Side-chain edits in an antibody Fv modelled against a Myxococcota glutaredoxin

The target is a glutaredoxin from Myxococcota: MKLALYKYDTCGYCARVLRTIRSMGLEDRIELRDVLRDPARREELFEARGRGTVPVLRIEDDAGAVRWMGESRDIVTWLETTFG

The starting Fv, with its heavy chain (HC) and light chain (LC) each numbered sequentially: VH: QVQLQQSDAELVKPGASVKISCKASGYTYTNIAMHWVKQKPEQGLEWIGYIQISYGNTKYNEKFKGKATLTADKSSSTAYMQLNSLTSEDSAVYFCKMGMKDYWGQGTTLTVSS VL: DIVMTQSQKFMSTSLGNRVSVTCKASQNVIGWLAWFQQKPGQSPKTLIYSATTRQSGVPDRFTGSGSGTDFTLTINNVQSEDLAEYFCQQQYSVPLTFGGGTKLEIK

Modelled complex:
Amino acid sequence: MKLALYKYDTCGYCARVLRTIRSMGLEDRIELRDVLRDPARREELFEARGRGTVPVLRIEDDAGAVRWMGESRDIVTWLETTFG
Amino acid sequence: QVQLQQSDAELVKPGASVKISCKASGYTYTNIAMHWVKQKPEQGLEWIGYIQISYGNTKYNEKFKGKATLTADKSSSTAYMQLNSLTSEDSAVYFCKMGMKDYWGQGTTLTVSS
Amino acid sequence: DIVMTQSQKFMSTSLGNRVSVTCKASQNVIGWLAWFQQKPGQSPKTLIYSATTRQSGVPDRFTGSGSGTDFTLTINNVQSEDLAEYFCQQQYSVPLTFGGGTKLEIK
Repeated sequence: MKLALYKYDTCGYCARVLRTIRSMGLEDRIELRDVLRDPARREELFEARGRGTVPVLRIEDDAGAVRWMGESRDIVTWLETTFG
Repeated sequence: QVQLQQSDAELVKPGASVKISCKASGYTYTNIAMHWVKQKPEQGLEWIGYIQISYGNTKYNEKFKGKATLTADKSSSTAYMQLNSLTSEDSAVYFCKMGMKDYWGQGTTLTVSS
Repeated sequence: DIVMTQSQKFMSTSLGNRVSVTCKASQNVIGWLAWFQQKPGQSPKTLIYSATTRQSGVPDRFTGSGSGTDFTLTINNVQSEDLAEYFCQQQYSVPLTFGGGTKLEIK
């Protein structure tokens, strides 16, 4: 399972998810993708989600199926349920 | 080369429904959000909503909830927009578009006439 | 809803001049801003996305600038084919609202 979080440095909702990642020790499990510094990450987010709103967790399972999860509360809940 | 082909122009009576299609081809992405945009003559552009073709997830502009219903057929890479309870205010050109780079369909003209 | 305002509905210029089309958002859209060109009878065409990134095939005389709430499309060395209407759109938060448009006329 491959995980990526779309974020930017000054995003308050992103900070909530990042605190959860740190508290659960998941830093090595979740790739960070900065949508302000990396135009390619910006483009792929919009193409998949239809909007630029972050945070978004990209979840790729072992079969290669991809899920895009928005809303910081939902992401936090998913992380706690999946790895807790 | 990405191409978006929309269905032909429609002339319909008030109170009817219409279903406009948008077929995507020539793209390299498997997960596509297809957007719909309304343009009335001499007026600006209005965002209606999008559908993620692979998963069927939708978001609507609240103004168009109840008016527009977005669906998709993943196997044919086709998005659909159904417009219900048509009035003259629904007469417009409707565009589909894809992605941030905005590949636009050619537009479908809807005329609602008594 | 985030209101996008293009304060000038019409602009008039001469060939070779520089023009600036402005767009203001009622809320911070960061850099999620696109500019479209629409010629009569045609679909809109993307000029700029992500506030500053030029779409492939768009001449470098078109530049986008700004962030947050204030954005500008600058057309340097205006050509006759630039006669069109120009729209901004924020792409940050649904509904993805457009500006009212700015029609560019060439004397």

All structures and binding outcomes described here are computed from models of the complex, not measured.

The first round makes the edit HC Y29->D, which the calculation disfavors relative to the starting sequence. In the first heavy-chain loop, Y29 rests against E47 on a target helix, whereas the aspartate variant has no reliable docked arrangement. Losing the ring and bringing a negative charge near a glutamate may both contribute.

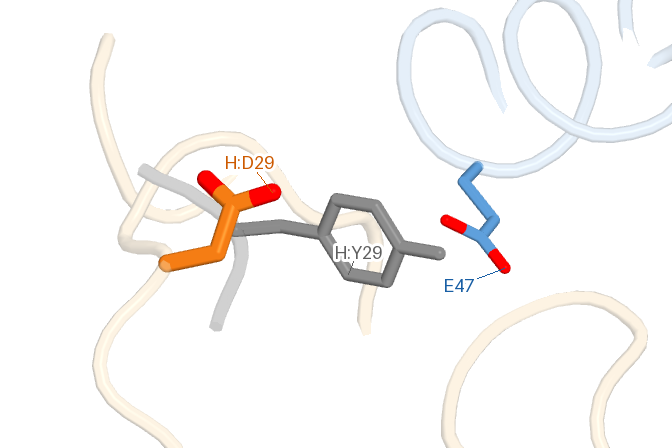
HC Y29->D is shown beside target E47, with the old side chain in gray, the new one in orange and the target in blue. In every panel, a dashed line is a polar contact in that particular model; some don't hold up in repeat predictions, and the text doesn't count them.

LC Q91->W, in round two, is also disfavored. The glutamine, in the third light-chain loop, lies against target F46 and forms a backbone hydrogen bond with target G52. With tryptophan the complex cannot be placed confidently, perhaps because the fused rings fit poorly here.

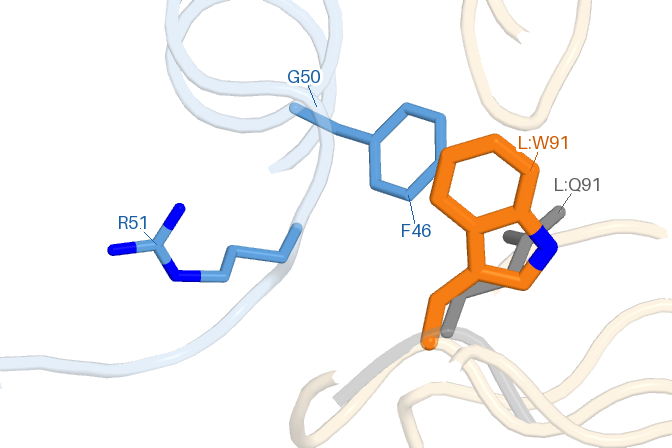
LC Q91->W is shown with target F46, G50 and R51, the variant laid onto the earlier design's pose.

Round three introduces HC G99->W, and the calculation again prefers the parent sequence. G99, in the third heavy-chain loop, only grazes target F46 and E47. Tryptophan might seem able to extend that contact, but no dependable pose emerges, suggesting that there is little room for it.

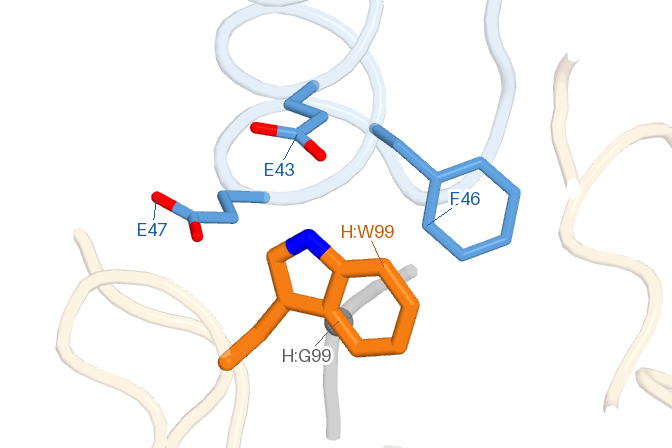
HC G99->W is shown with target E43, F46 and E47.

In round four, HC H35->I + LC Y49->H is disfavored. HC H35 normally sits against target F46 and G50, while the framework residue LC Y49 touches target E43 and hydrogen-bonds to it. Isoleucine lacks a flat ring and histidine has less reach than tyrosine, but the variant's pose is uncertain and neither edit can be singled out.

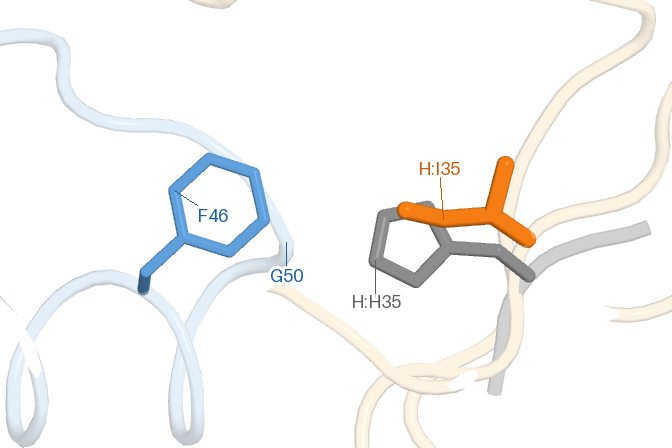
HC H35->I is shown with target F46 and G50.

HC Y29->F + LC Y92->M, the pair in round five, fares worse than the parent sequence in the calculation. The first edit removes only a hydroxyl from the ring beside target E47. The second puts a flexible chain in place of a tyrosine that covers target G52 and T53 and hydrogen-bonds to T53 through its backbone. No convincing pose results, so the cause remains open.

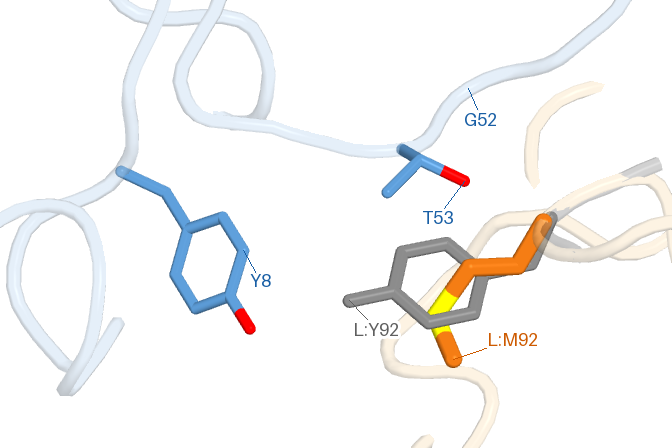
LC Y92->M is shown with target Y8, G52 and T53.

Round six combines LC G31->L + LC Q91->Y + LC Y92->L and is strongly favored. LC L31 leans on target R42, where glycine made no steady contact. LC Y91 keeps the glutamine's contacts with target F46 and G52 and also reaches target E43, lying against it and forming a hydrogen bond. LC L92 still covers target G52 and T53, with backbone hydrogen bonds to both.

The surroundings shift too. LC S50 gains a hydrogen bond to target E43 as HC K101 loses its salt bridge there, LC W32 trades target L45 and F46 for L36, and HC D102 approaches the like-charged target E47. Broader coverage of the target helix plausibly outweighs the costs, although the gain belongs to the edits as a group. All three enter the parent sequence.

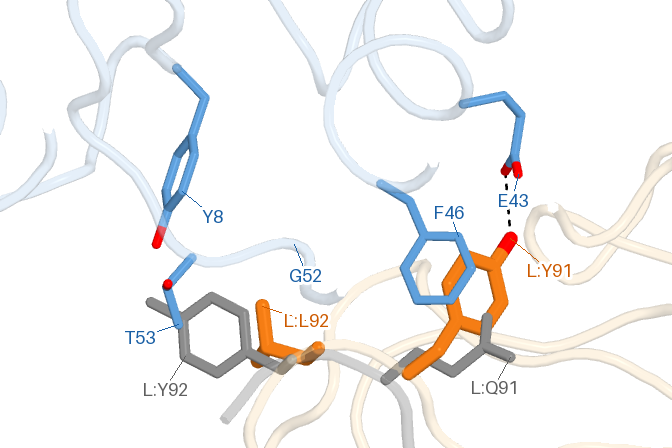
LC Y92->L and LC Q91->Y are shown with target Y8, E43, F46, G52 and T53.

The calculation favors LC S93->D in round seven. Serine makes only glancing contact with target R51 and T53, whereas aspartate forms a salt bridge with R51 and settles against T53. A carboxylate complements the arginine on this target loop, which probably explains the improvement. The edit is carried forward.

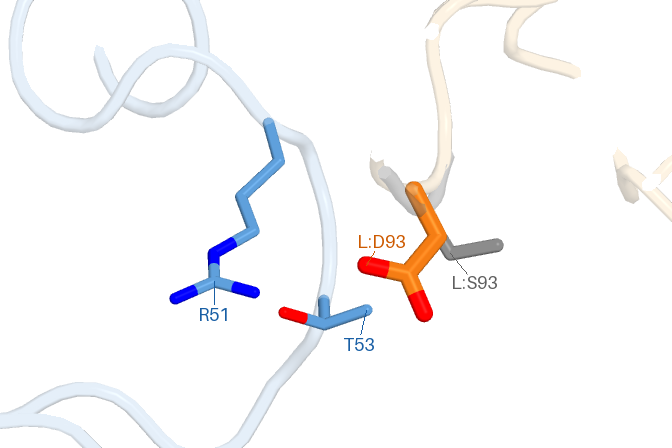
LC S93->D is shown with target R51 and T53.

Round eight, LC I30->L, is favored as well and joins the parent sequence. Both isomers, in the first light-chain loop, contact target Y8 and L36, so the contacts alone do not explain the difference. Leucine branches farther from the backbone and may fit this hydrophobic patch more comfortably.

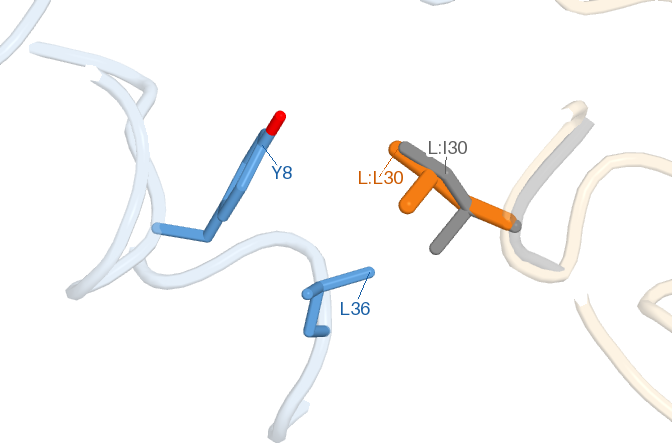
LC I30->L is shown with target Y8 and L36.

HC N31->G + HC G99->L is strongly disfavored in round nine. In the parent sequence HC N31 rests on target W68, but glycine gives this up and merely brushes target E47. HC L99 makes fuller contact with E47 than glycine did, and HC D102 no longer crowds that glutamate, yet HC Y55 loses its hydrogen bond to the backbone of target V66. Together with round three, this hints that bulk at HC 99 displaces the heavy chain, though the loss of N31 could matter as much.

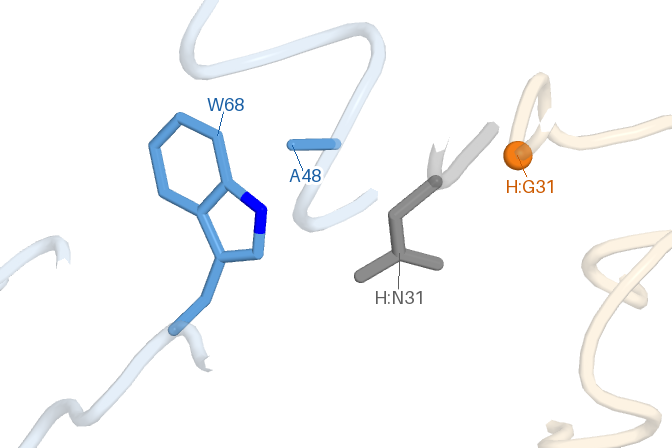
HC N31->G is shown with target A48 and W68.

Round ten tests HC H35->F + LC Y91->F + LC L92->K, which the calculation disfavors by a wide margin. The edits enlarge the ring beside target F46 and G50, remove the hydroxyl available to target E43, and place a positive charge over target G52 and T53, near R51. Any of these could be costly, and without a trustworthy pose their effects cannot be separated.

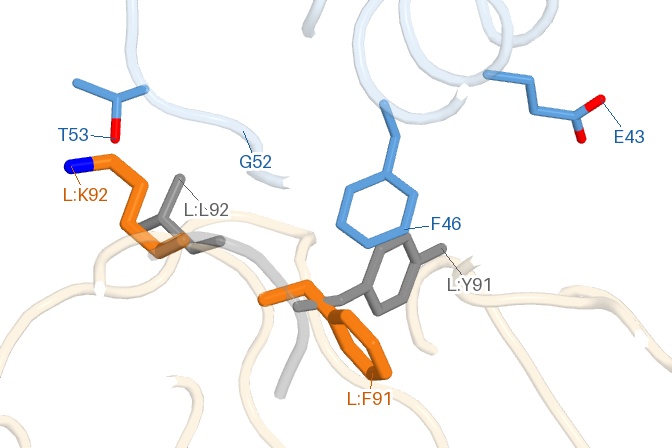
LC Y91->F and LC L92->K are shown with target E43, F46, G52 and T53.

In round eleven, HC I32->R + LC W32->F is favored. Isoleucine scarcely reaches target E47, while arginine lies along it and forms a salt bridge. The smaller aromatic at LC 32 keeps tryptophan's contacts with target V35, R42 and G52. Elsewhere, LC S50 closes against target R42 and HC N31 leaves target W68. The new charge pair and a better-fitting ring are both possible explanations, and both edits are retained.

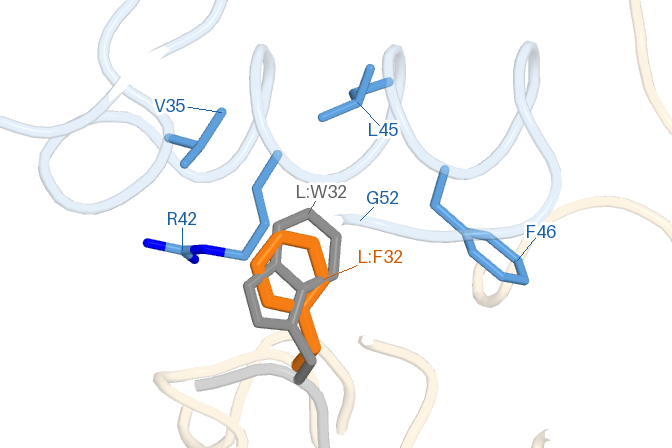
LC W32->F is shown with target V35, R42, L45, F46 and G52.

The single edit LC Y91->E, in round twelve, is heavily disfavored. Glutamate keeps the contact with target F46 and the backbone bond to target G52, but loses the tyrosine's interactions with target E43. The LC S50 hydrogen bond to E43 also disappears, and target R51 loses LC D93 and LC V94 while coming near the like-charged HC K59. HC M100 and HC K101 re-engage E43 without rescuing the design. The tyrosine therefore appears to organize its neighborhood, which a shorter, acidic residue near E43 does not.

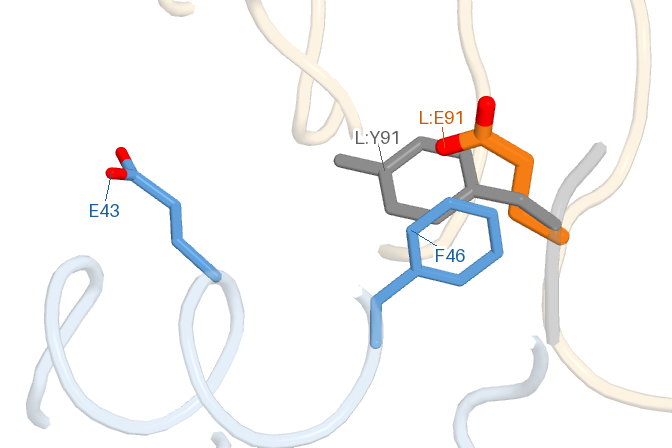
LC Y91->E is shown with target E43 and F46.

Round thirteen brings HC R32->N + HC Y50->H + LC L92->Y, and the calculation strongly prefers the parent sequence. Asparagine still touches target E47 but cannot form the salt bridge. Histidine, in the second heavy-chain loop, keeps contact with target G50 but loses both the packing against target R49 and the hydrogen bond to its backbone. The restored LC Y92 makes the same contacts as leucine, while LC S50 eases away from target R42. Which change matters most is unresolved.

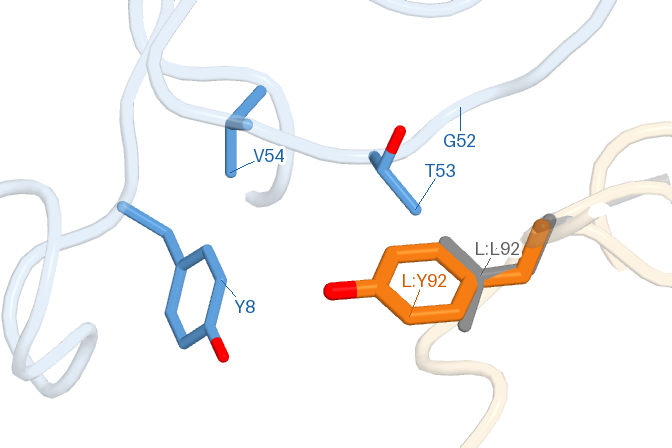
LC L92->Y is shown with target Y8, G52, T53 and V54.

With HC Y50->L in round fourteen, the calculation is essentially indifferent, and the parent sequence stays. Like histidine, leucine keeps target G50 and gives up the interactions with target R49, and HC K59 moves near target R51. The R49 contacts thus seem dispensable, so their loss alone is unlikely to explain round thirteen.

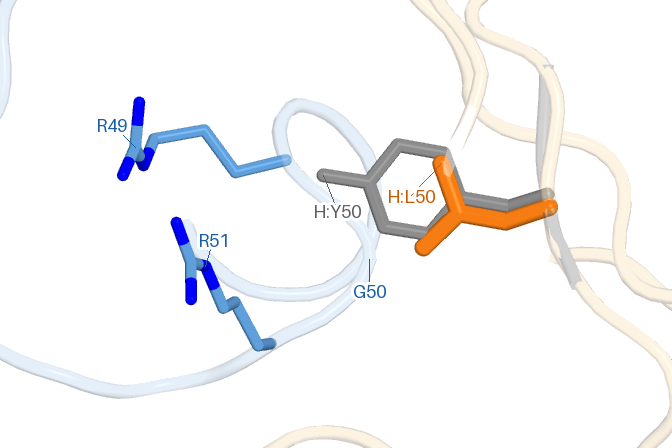
HC Y50->L is shown with target R49, G50 and R51.

HC R32->E, in round fifteen, is neither favored nor disfavored, and arginine is kept. Glutamate gives up the packing and salt bridge with target E47, making a backbone hydrogen bond to it instead. Tolerance of a charge reversal suggests that the salt bridge contributes little overall. This points indirectly to LC F32 in round eleven and to the reversion at LC 92 in round thirteen, although neither edit is tested alone.

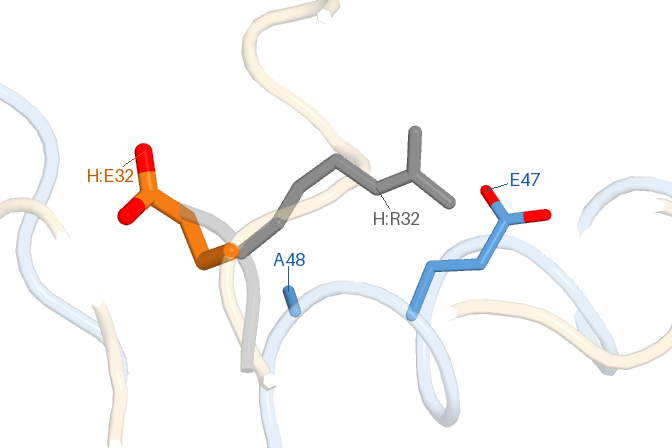
HC R32->E is shown with target E47 and A48.

In round sixteen, HC Y50->F + LC L30->V + LC L92->V is strongly disfavored. Phenylalanine lacks the hydroxyl for bonding to the backbone of target R49, and the valines shorten the side chains facing target Y8 and L36 and target G52 and T53. The variant has no credible pose. Since HC 50 tolerates leucine, the short, beta-branched valines are the likelier cause, but this remains an inference.

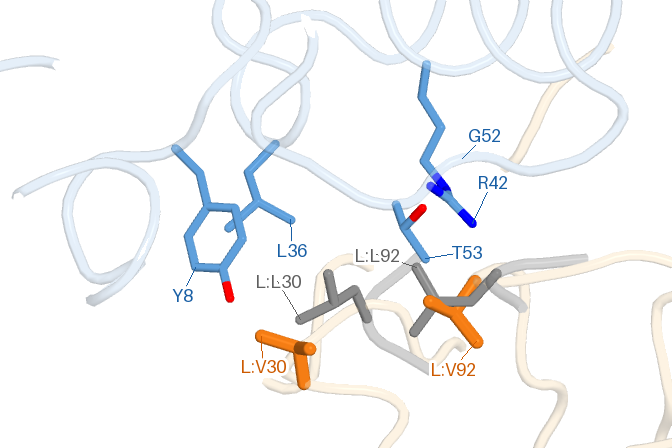
LC L92->V and LC L30->V are shown with target Y8, L36, R42, G52 and T53.

The best design is the parent sequence established in round eleven, which has a confidently modelled interface and is strongly favored over the start. It carries HC I32->R + LC I30->L + LC G31->L + LC W32->F + LC Q91->Y + LC Y92->L + LC S93->D.

Its sequence is: VH: QVQLQQSDAELVKPGASVKISCKASGYTYTNRAMHWVKQKPEQGLEWIGYIQISYGNTKYNEKFKGKATLTADKSSSTAYMQLNSLTSEDSAVYFCKMGMKDYWGQGTTLTVSS VL: DIVMTQSQKFMSTSLGNRVSVTCKASQNVLLFLAWFQQKPGQSPKTLIYSATTRQSGVPDRFTGSGSGTDFTLTINNVQSEDLAEYFCQQYLDVPLTFGGGTKLEIK

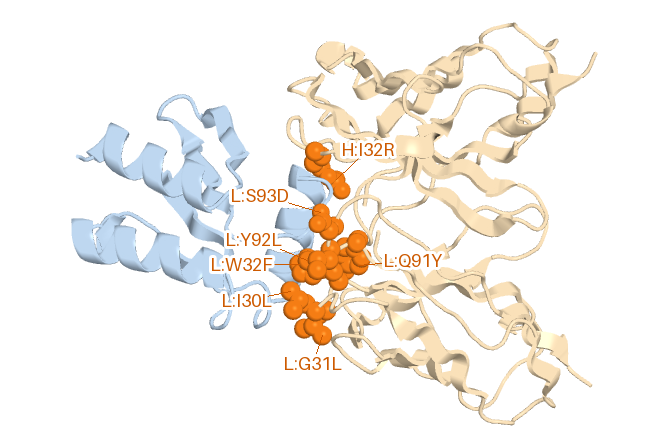
The whole final complex is shown with the target in pale blue, the binder in pale orange and the side chains that differ from the start as orange spheres.

The predictions favor a binder that covers the target helix at R42, E43 and F46 together with the loop from G50 to T53, with most gains coming from the light chain. Single edits support tyrosine at LC 91, spanning target F46 and E43 and offering a hydrogen bond, an acidic residue at LC 93 to meet target R51, and leucine at LC 30 against target Y8 and L36. Combined edits support moderately sized hydrophobic residues nearby: leucine at LC 31 and phenylalanine at LC 32 around target R42, and leucine at LC 92, whose backbone pairs with target G52 and T53.

On the heavy chain, the favored designs keep Y29, N31, H35 and G99, while HC 32 accepts either charge and HC 50 accepts leucine as well as tyrosine. The predictions argue against tryptophan or glutamate at LC 91, aspartate at HC 29 and bulk at HC 99. Less certainly, because these edits appear only in combinations, they also discourage shortening LC 30 or replacing the leucine at LC 92.